# Editing a minibinder against a META domain-containing protein

The target was a META domain-containing protein from Cyanophyceae.

Target sequence: MTTTNANLEGHWVLKAGVGPPLLPNTKITAEFKDGKLRGNGGINQYSTIYTSEPLDRTSGKIKIEKITLTKVGGSEEVLAQESEYLQALEQVREYRVTDEGLILSYTCPWRYLGFIRQ

Starting binder sequence: SPRKLSEEEKKKVVKIYVEKMREVRRTSKSDEEIRKNMLKTVRELKKVVPHRESLIDVAGRILHEVFLDDVKLAFLFMIFIQQN

Folding the sequences together gives this model.
């Protein structure tokens, strides 16, 4: 009955996306706040600037700038997962957000990252 | 190893499975029924498109056409595609 207004800002955990399922014991996070995007890519902390342009109540355009990350070592598998996530994140152009989650999408080819609010 | 699909083959598969997934959405009467029918249809798609990168490309187009308006269904579809 009650609809909540969804908001891009906040803390998110990646649950679905490109490629194979997440490796066990890994957690990929994203926090959108005041034009800054920060999180953990599984091993490294990352940060960047984003801008967004709402198109309607639940969707809009988004641009994510070049990502800066820490340089912590880890397993080849987890580093590869992190790299794939960050590469996808830099290509994102559209978002859709509801109380059920956040989908970030990019246009070439159509690919998606699905997050749940933390 | 599985053969990569051409662009024409991808378009044909997308057309067929967009219709099948729209039918799943239209005819399923509960959350459990849509989950079951979607999974069945995804398994069929995986048999038709065994090449992994071609499958991901086709799936992205289907999601764009059929599920993007419903985040819950889009998540479910992505999860089913990602499973081995």

All structures and binding outcomes described here were predicted computationally, not measured.

## Variant 1

Predicted affinity for the variant carrying L68→D and M78→H fell sharply. In the starting binder, loop residue L68 lay against target Y112, and M78 on helix 4 touched target A16, I103 and Y112. The variant could not be placed reliably. Polar side chains may have suited this largely hydrophobic patch poorly.

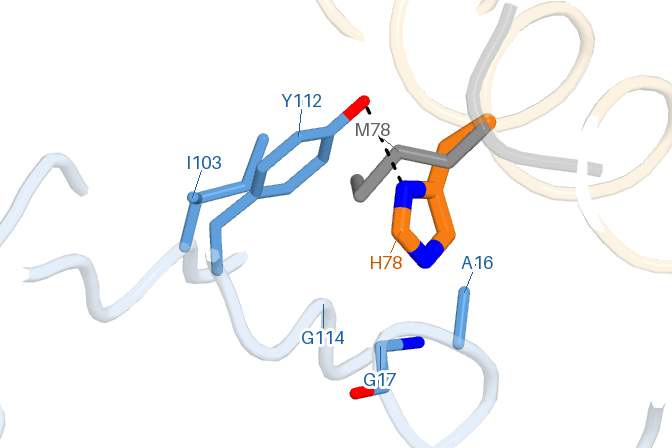
M78→H near target A16, I103 and Y112, with the old side chain gray, the new one orange and target residues blue. Each close-up shows one of several predicted models, with close polar atoms joined by dashes; only those that persist from model to model count as bonds in the text.

## Variant 2

The binder received G60→N, L63→F and Q82→V, and its predicted affinity dropped steeply. On helix 3, G60 and L63 had both met target Y112, while Q82 on helix 4 had hydrogen-bonded to the target backbone at G17 and G19. No dependable complex emerged. Added bulk may have crowded Y112, and valine's side chain cannot form hydrogen bonds.

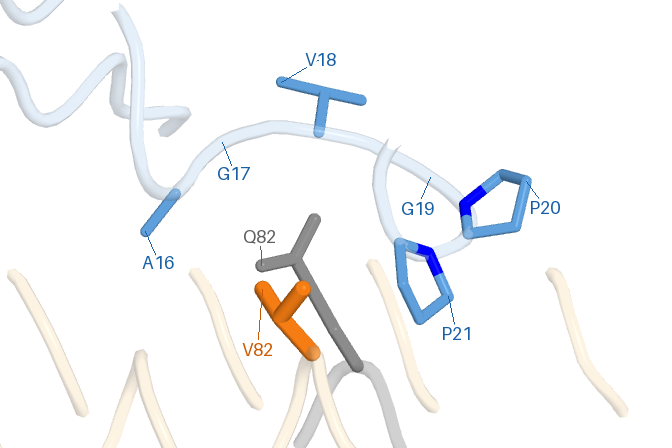
Q82→V beside target A16 to P21, with the variant superimposed on the earlier pose.

## Variant 3

Applied to the parent sequence, still the starting design, L68→M and I79→S strongly disfavored predicted binding. M68 preserved leucine's backbone hydrogen bond to target R96 and its contact with target Y112. On helix 4, I79 had only grazed target A16, and serine made no lasting contact. These small differences did not explain the loss.

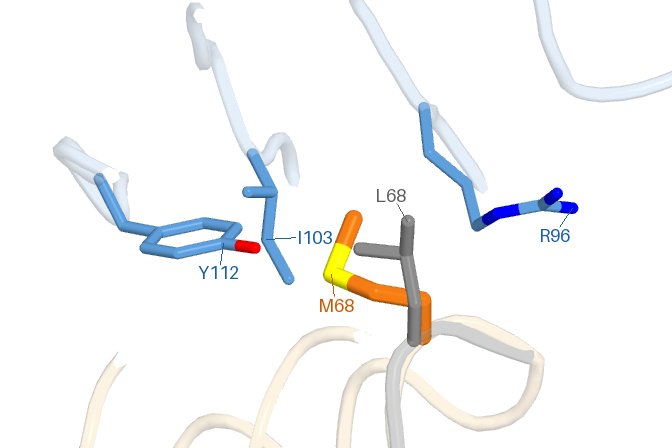
L68→M beside target R96, I103 and Y112.

## Variant 4

Predicted affinity went far down with H64→V, L68→D and V71→F. Position 64 on helix 3 still touched target W110, and F71 on helix 4 added target L102 to valine's contacts. D68, however, lost both the hydrogen bond to target R96 and the packing against target Y112, making it a plausible contributor.

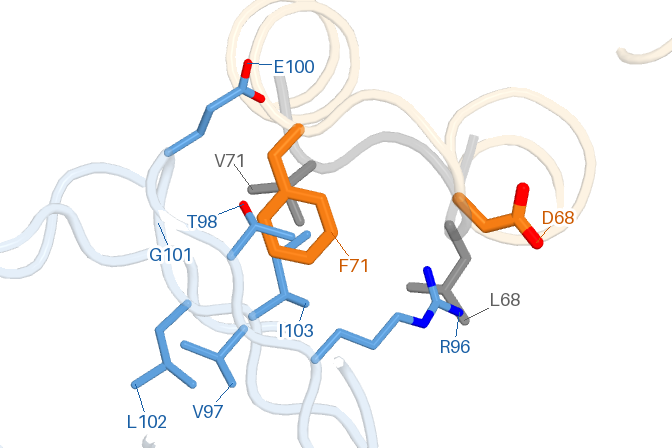
V71→F and L68→D near target R96, E100, G101, L102 and I103.

## Variant 5

The binder was modified by F75→I alone, and its predicted affinity rose. On helix 4, phenylalanine had covered target G114, F115 and I116. Isoleucine gave up F115 but reached target G101 and I103, while binder V71 exchanged target E100 for L102. The smaller, branched side chain probably fitted these strands more closely. This variant became the parent sequence.

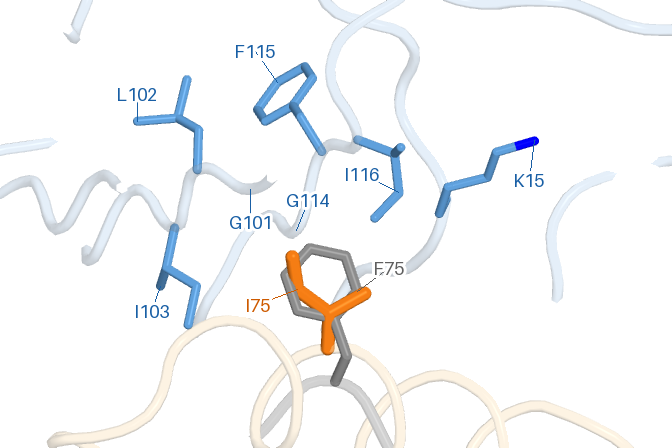
F75→I among target G101, I103, G114, F115 and I116.

## Variant 6

In the new parent sequence, D57→M and L63→Q greatly weakened predicted binding. Methionine removed a salt bridge from helix 3 to target R111, and glutamine lost leucine's contact with target Y112. Binder I56 and H64 also parted from target R111 and W110, respectively, suggesting that the helix had loosened along this strand.

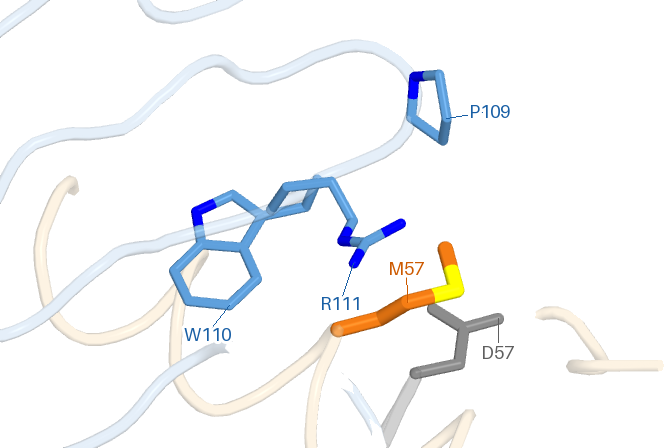
D57→M beside target P109, W110 and R111.

## Variant 7

Predicted affinity for the A74→M variant stayed about the same. Alanine on helix 4 had scarcely reached target I103, whereas methionine rested on both I103 and Y112. Binder L68, V71 and I75 each lost a contact, however, and D70 approached the like-charged target E100, perhaps cancelling the gain. The edit was not kept.

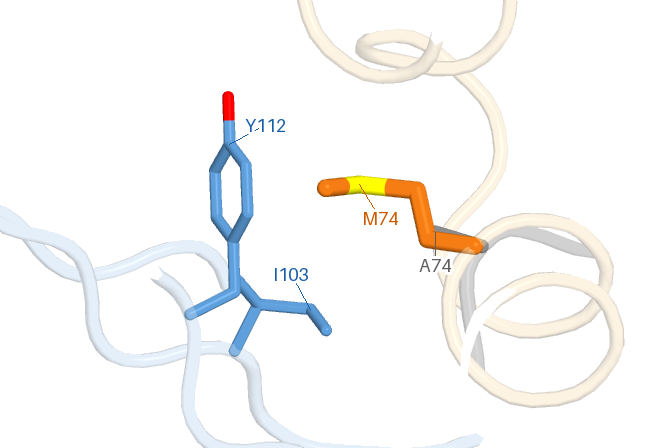
A74→M beside target I103 and Y112.

## Variant 8

With G60→S, V71→N and I75→F, the binder's predicted affinity fell markedly. S60 gained hydrogen bonds to target W110 and Y112, and N71 to target R96, T98 and G101. Yet binder D57 lost its salt bridge to target R111, and F75 reversed the earlier favorable edit. Extra hydrogen bonds need not help, because polar groups must shed water to form them.

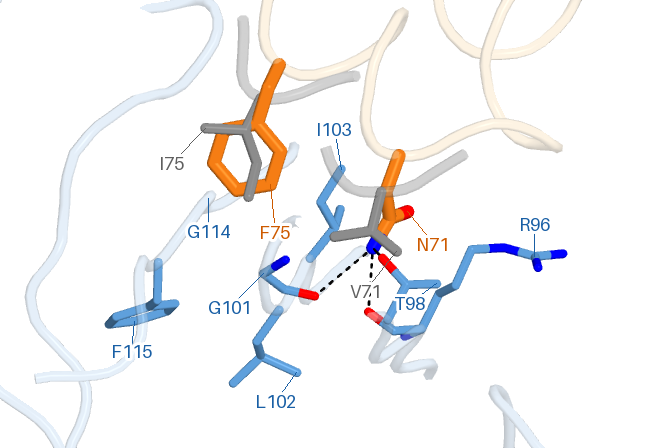
I75→F and V71→N near target R96, T98, G101, I103 and F115.

## Variant 9

Applied to the parent sequence, V71→L and Q82→N disfavored predicted binding. L71 reached target V97 but left G101 and L102, and binder I75 lost target G101 and G114. N82 still hydrogen-bonded to the target backbone, though without glutamine's packing. The longer leucine may have lifted helix 4 away from the strands.

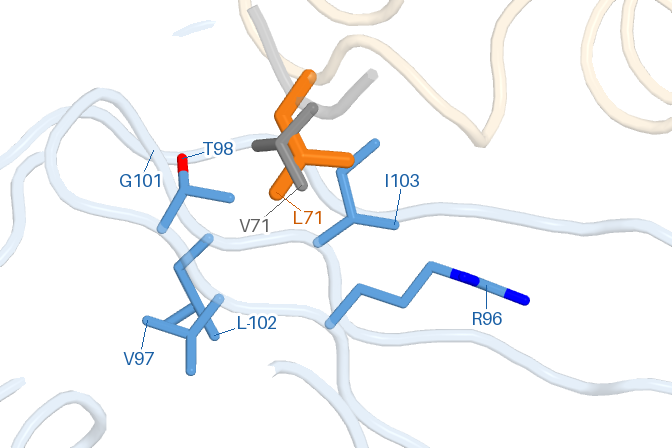
V71→L among target R96, V97, T98, G101, L102 and I103.

## Variant 10

Predicted affinity for the L68→D variant dropped sharply. Aspartate formed a salt bridge with target R96 in place of leucine's packing and backbone hydrogen bond. The binder shifted, and its I56 and D57 lost their hold on target R111. One attractive charge pair apparently came at the expense of the wider fit.

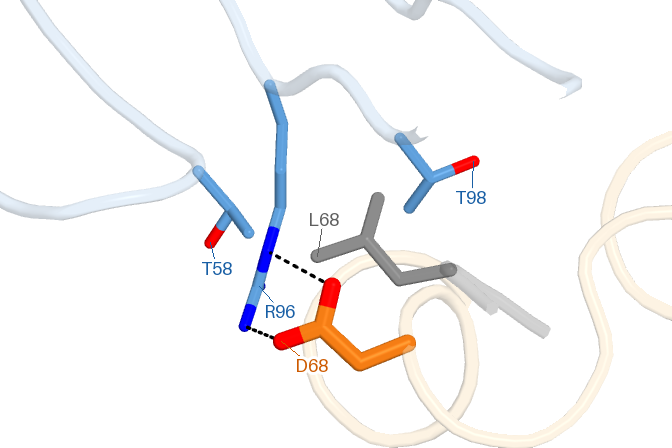
L68→D near target T58, R96 and T98, with the old binder superimposed on the new pose.

## Variant 11

The binder received R52→D and A74→G, and its predicted affinity held roughly steady. R52 on helix 3 had leaned on target P21, whereas aspartate found no stable partner. G74, like alanine, only brushed target I103. Neither original side chain seemed essential, and the parent sequence was retained.

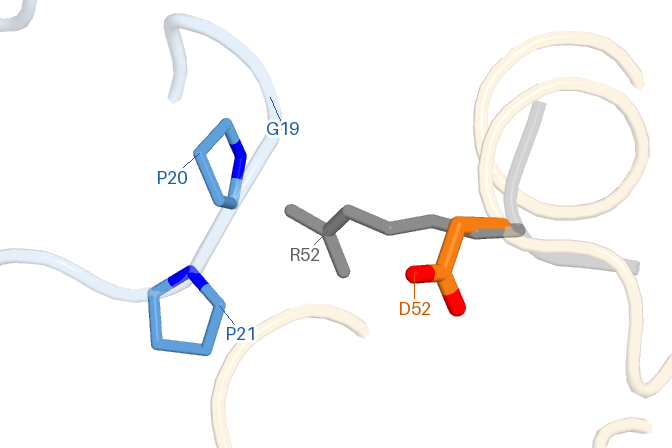
R52→D near target G19, P20 and P21.

## Variant 12

In the parent sequence, V13→A, E19→K and Q82→N were about neutral for predicted binding. Binder positions 13 and 19, on helix 1, lay outside the interface. N82 lost glutamine's packing but kept the hydrogen bond to target G17 and bonded to G19 instead of P20, so the shorter amide appeared adequate. These edits were set aside.

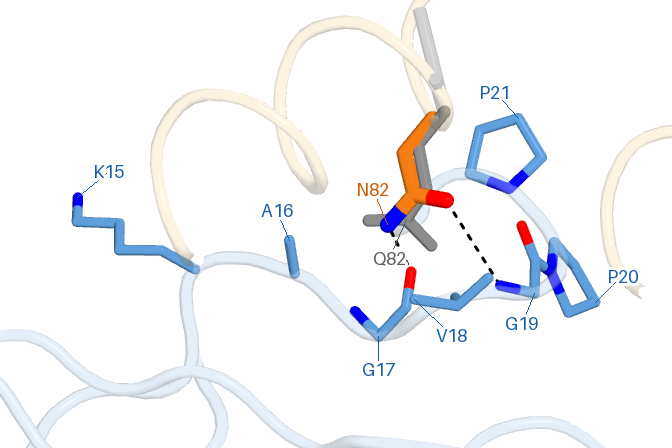
Q82→N beside target A16, G17, G19 and P20.

## Variant 13

Predicted affinity fell steeply with I56→M and L63→F. I56 had touched target G19 and R111, but methionine held neither. F63 kept target Y112 and added I103, while binder D57 and H64 lost their bonds to target R111 and W110. As in variant 2, phenylalanine may have been too bulky, although it was never tested alone.

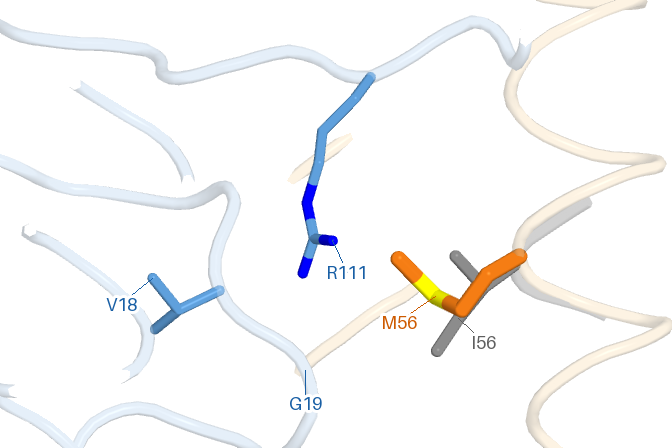
I56→M near target V18, G19 and R111.

## Variant 14

The binder was modified by I56→L and L68→E, and its predicted affinity increased. L56 retained the contacts with target G19 and R111. E68 lost the packing against target R96 but, unlike aspartate, kept the backbone hydrogen bond, possibly because its longer side chain gave the charge more freedom. The contacts did not explain the gain. Both edits entered the parent sequence.

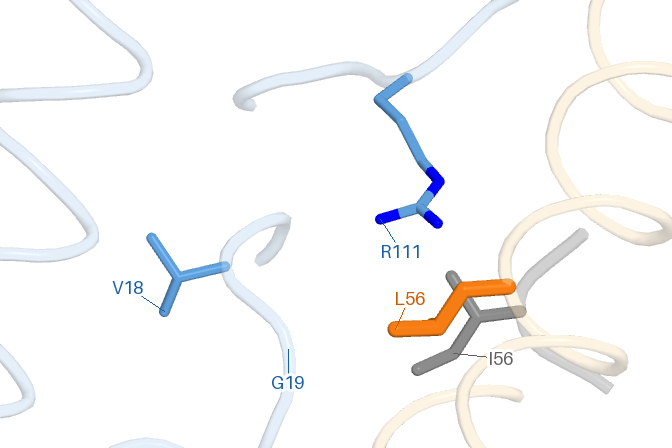
I56→L near target V18, G19 and R111.

## Variant 15

Applied to that parent sequence, R3→K, I81→L and Q82→N favored predicted binding. Binder loop position 3 made no lasting contact before or after. On helix 4, L81 settled against target V18, which isoleucine had not engaged, and N82 kept the contact with target A16 and the hydrogen bond to G17. Since Q82→N had accompanied no earlier gain, the new hydrophobic contact was the likeliest cause, though it was not isolated. All three edits were carried forward.

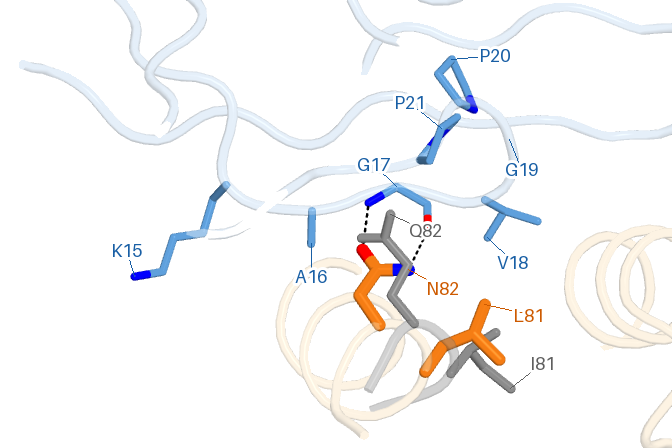
Q82→N and I81→L beside target A16, G17 and V18.

## Variant 16

Predicted affinity for the variant with L56→E and E68→P went far down. P68 preserved the backbone hydrogen bond to target R96. E56 still touched target V18 and G19 but lost its backbone hydrogen bond to target R111, and the salt bridges from binder E53 and D57 to R111 disappeared. A third acidic side chain may have disrupted this cluster, or proline may have strained the loop. Neither edit was kept.

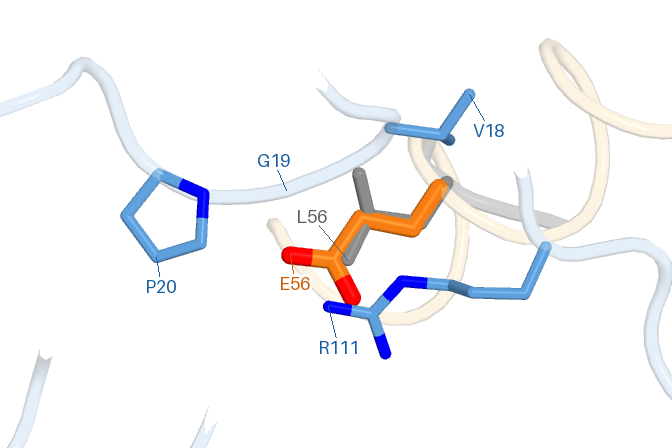
L56→E near target V18, G19, P20 and R111.

## What the predictions favored

The best design was variant 15, which carried R3→K, I56→L, L68→E, F75→I, I81→L and Q82→N. Its interface was modelled with confidence, and its predicted binding was far better than that of the starting design.

Final binder sequence: SPKKLSEEEKKKVVKIYVEKMREVRRTSKSDEEIRKNMLKTVRELKKVVPHRESLLDVAGRILHEVFEDDVKLAILFMIFLNQN

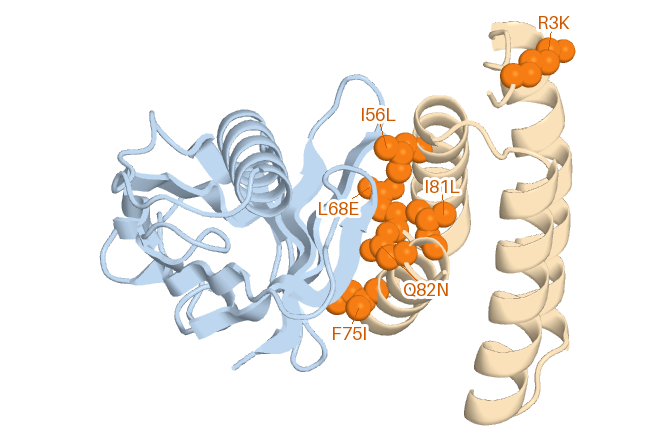
The final complex, with the target pale blue, the binder pale orange and side chains that differ from the start as orange spheres.

On binder helix 4, the predictions favored aliphatic side chains against the target's strands: V71 and I75 around target I103, M78 between target A16 and Y112, and L81 on target V18. Only the benefit of isoleucine over phenylalanine at 75 was shown by a single edit. At 82, either amide could hydrogen-bond to the backbone of target G17.

On helix 3, they favored branched hydrophobic residues at 56 and 63, H64 against target W110, and acidic E53 and D57 paired with target R111. Every variant that lost the D57 salt bridge fared much worse. In the connecting loop, leucine or glutamate at 68 preserved the backbone hydrogen bond to target R96.

The predictions argued against aspartate at 68. Less certainly, because the edits came in groups, they also disfavored aromatic or polar residues at 63, larger or polar ones at 60 and 71, and methionine or glutamate at 56. New local contacts did not compensate when the binder lost its grip on target R111.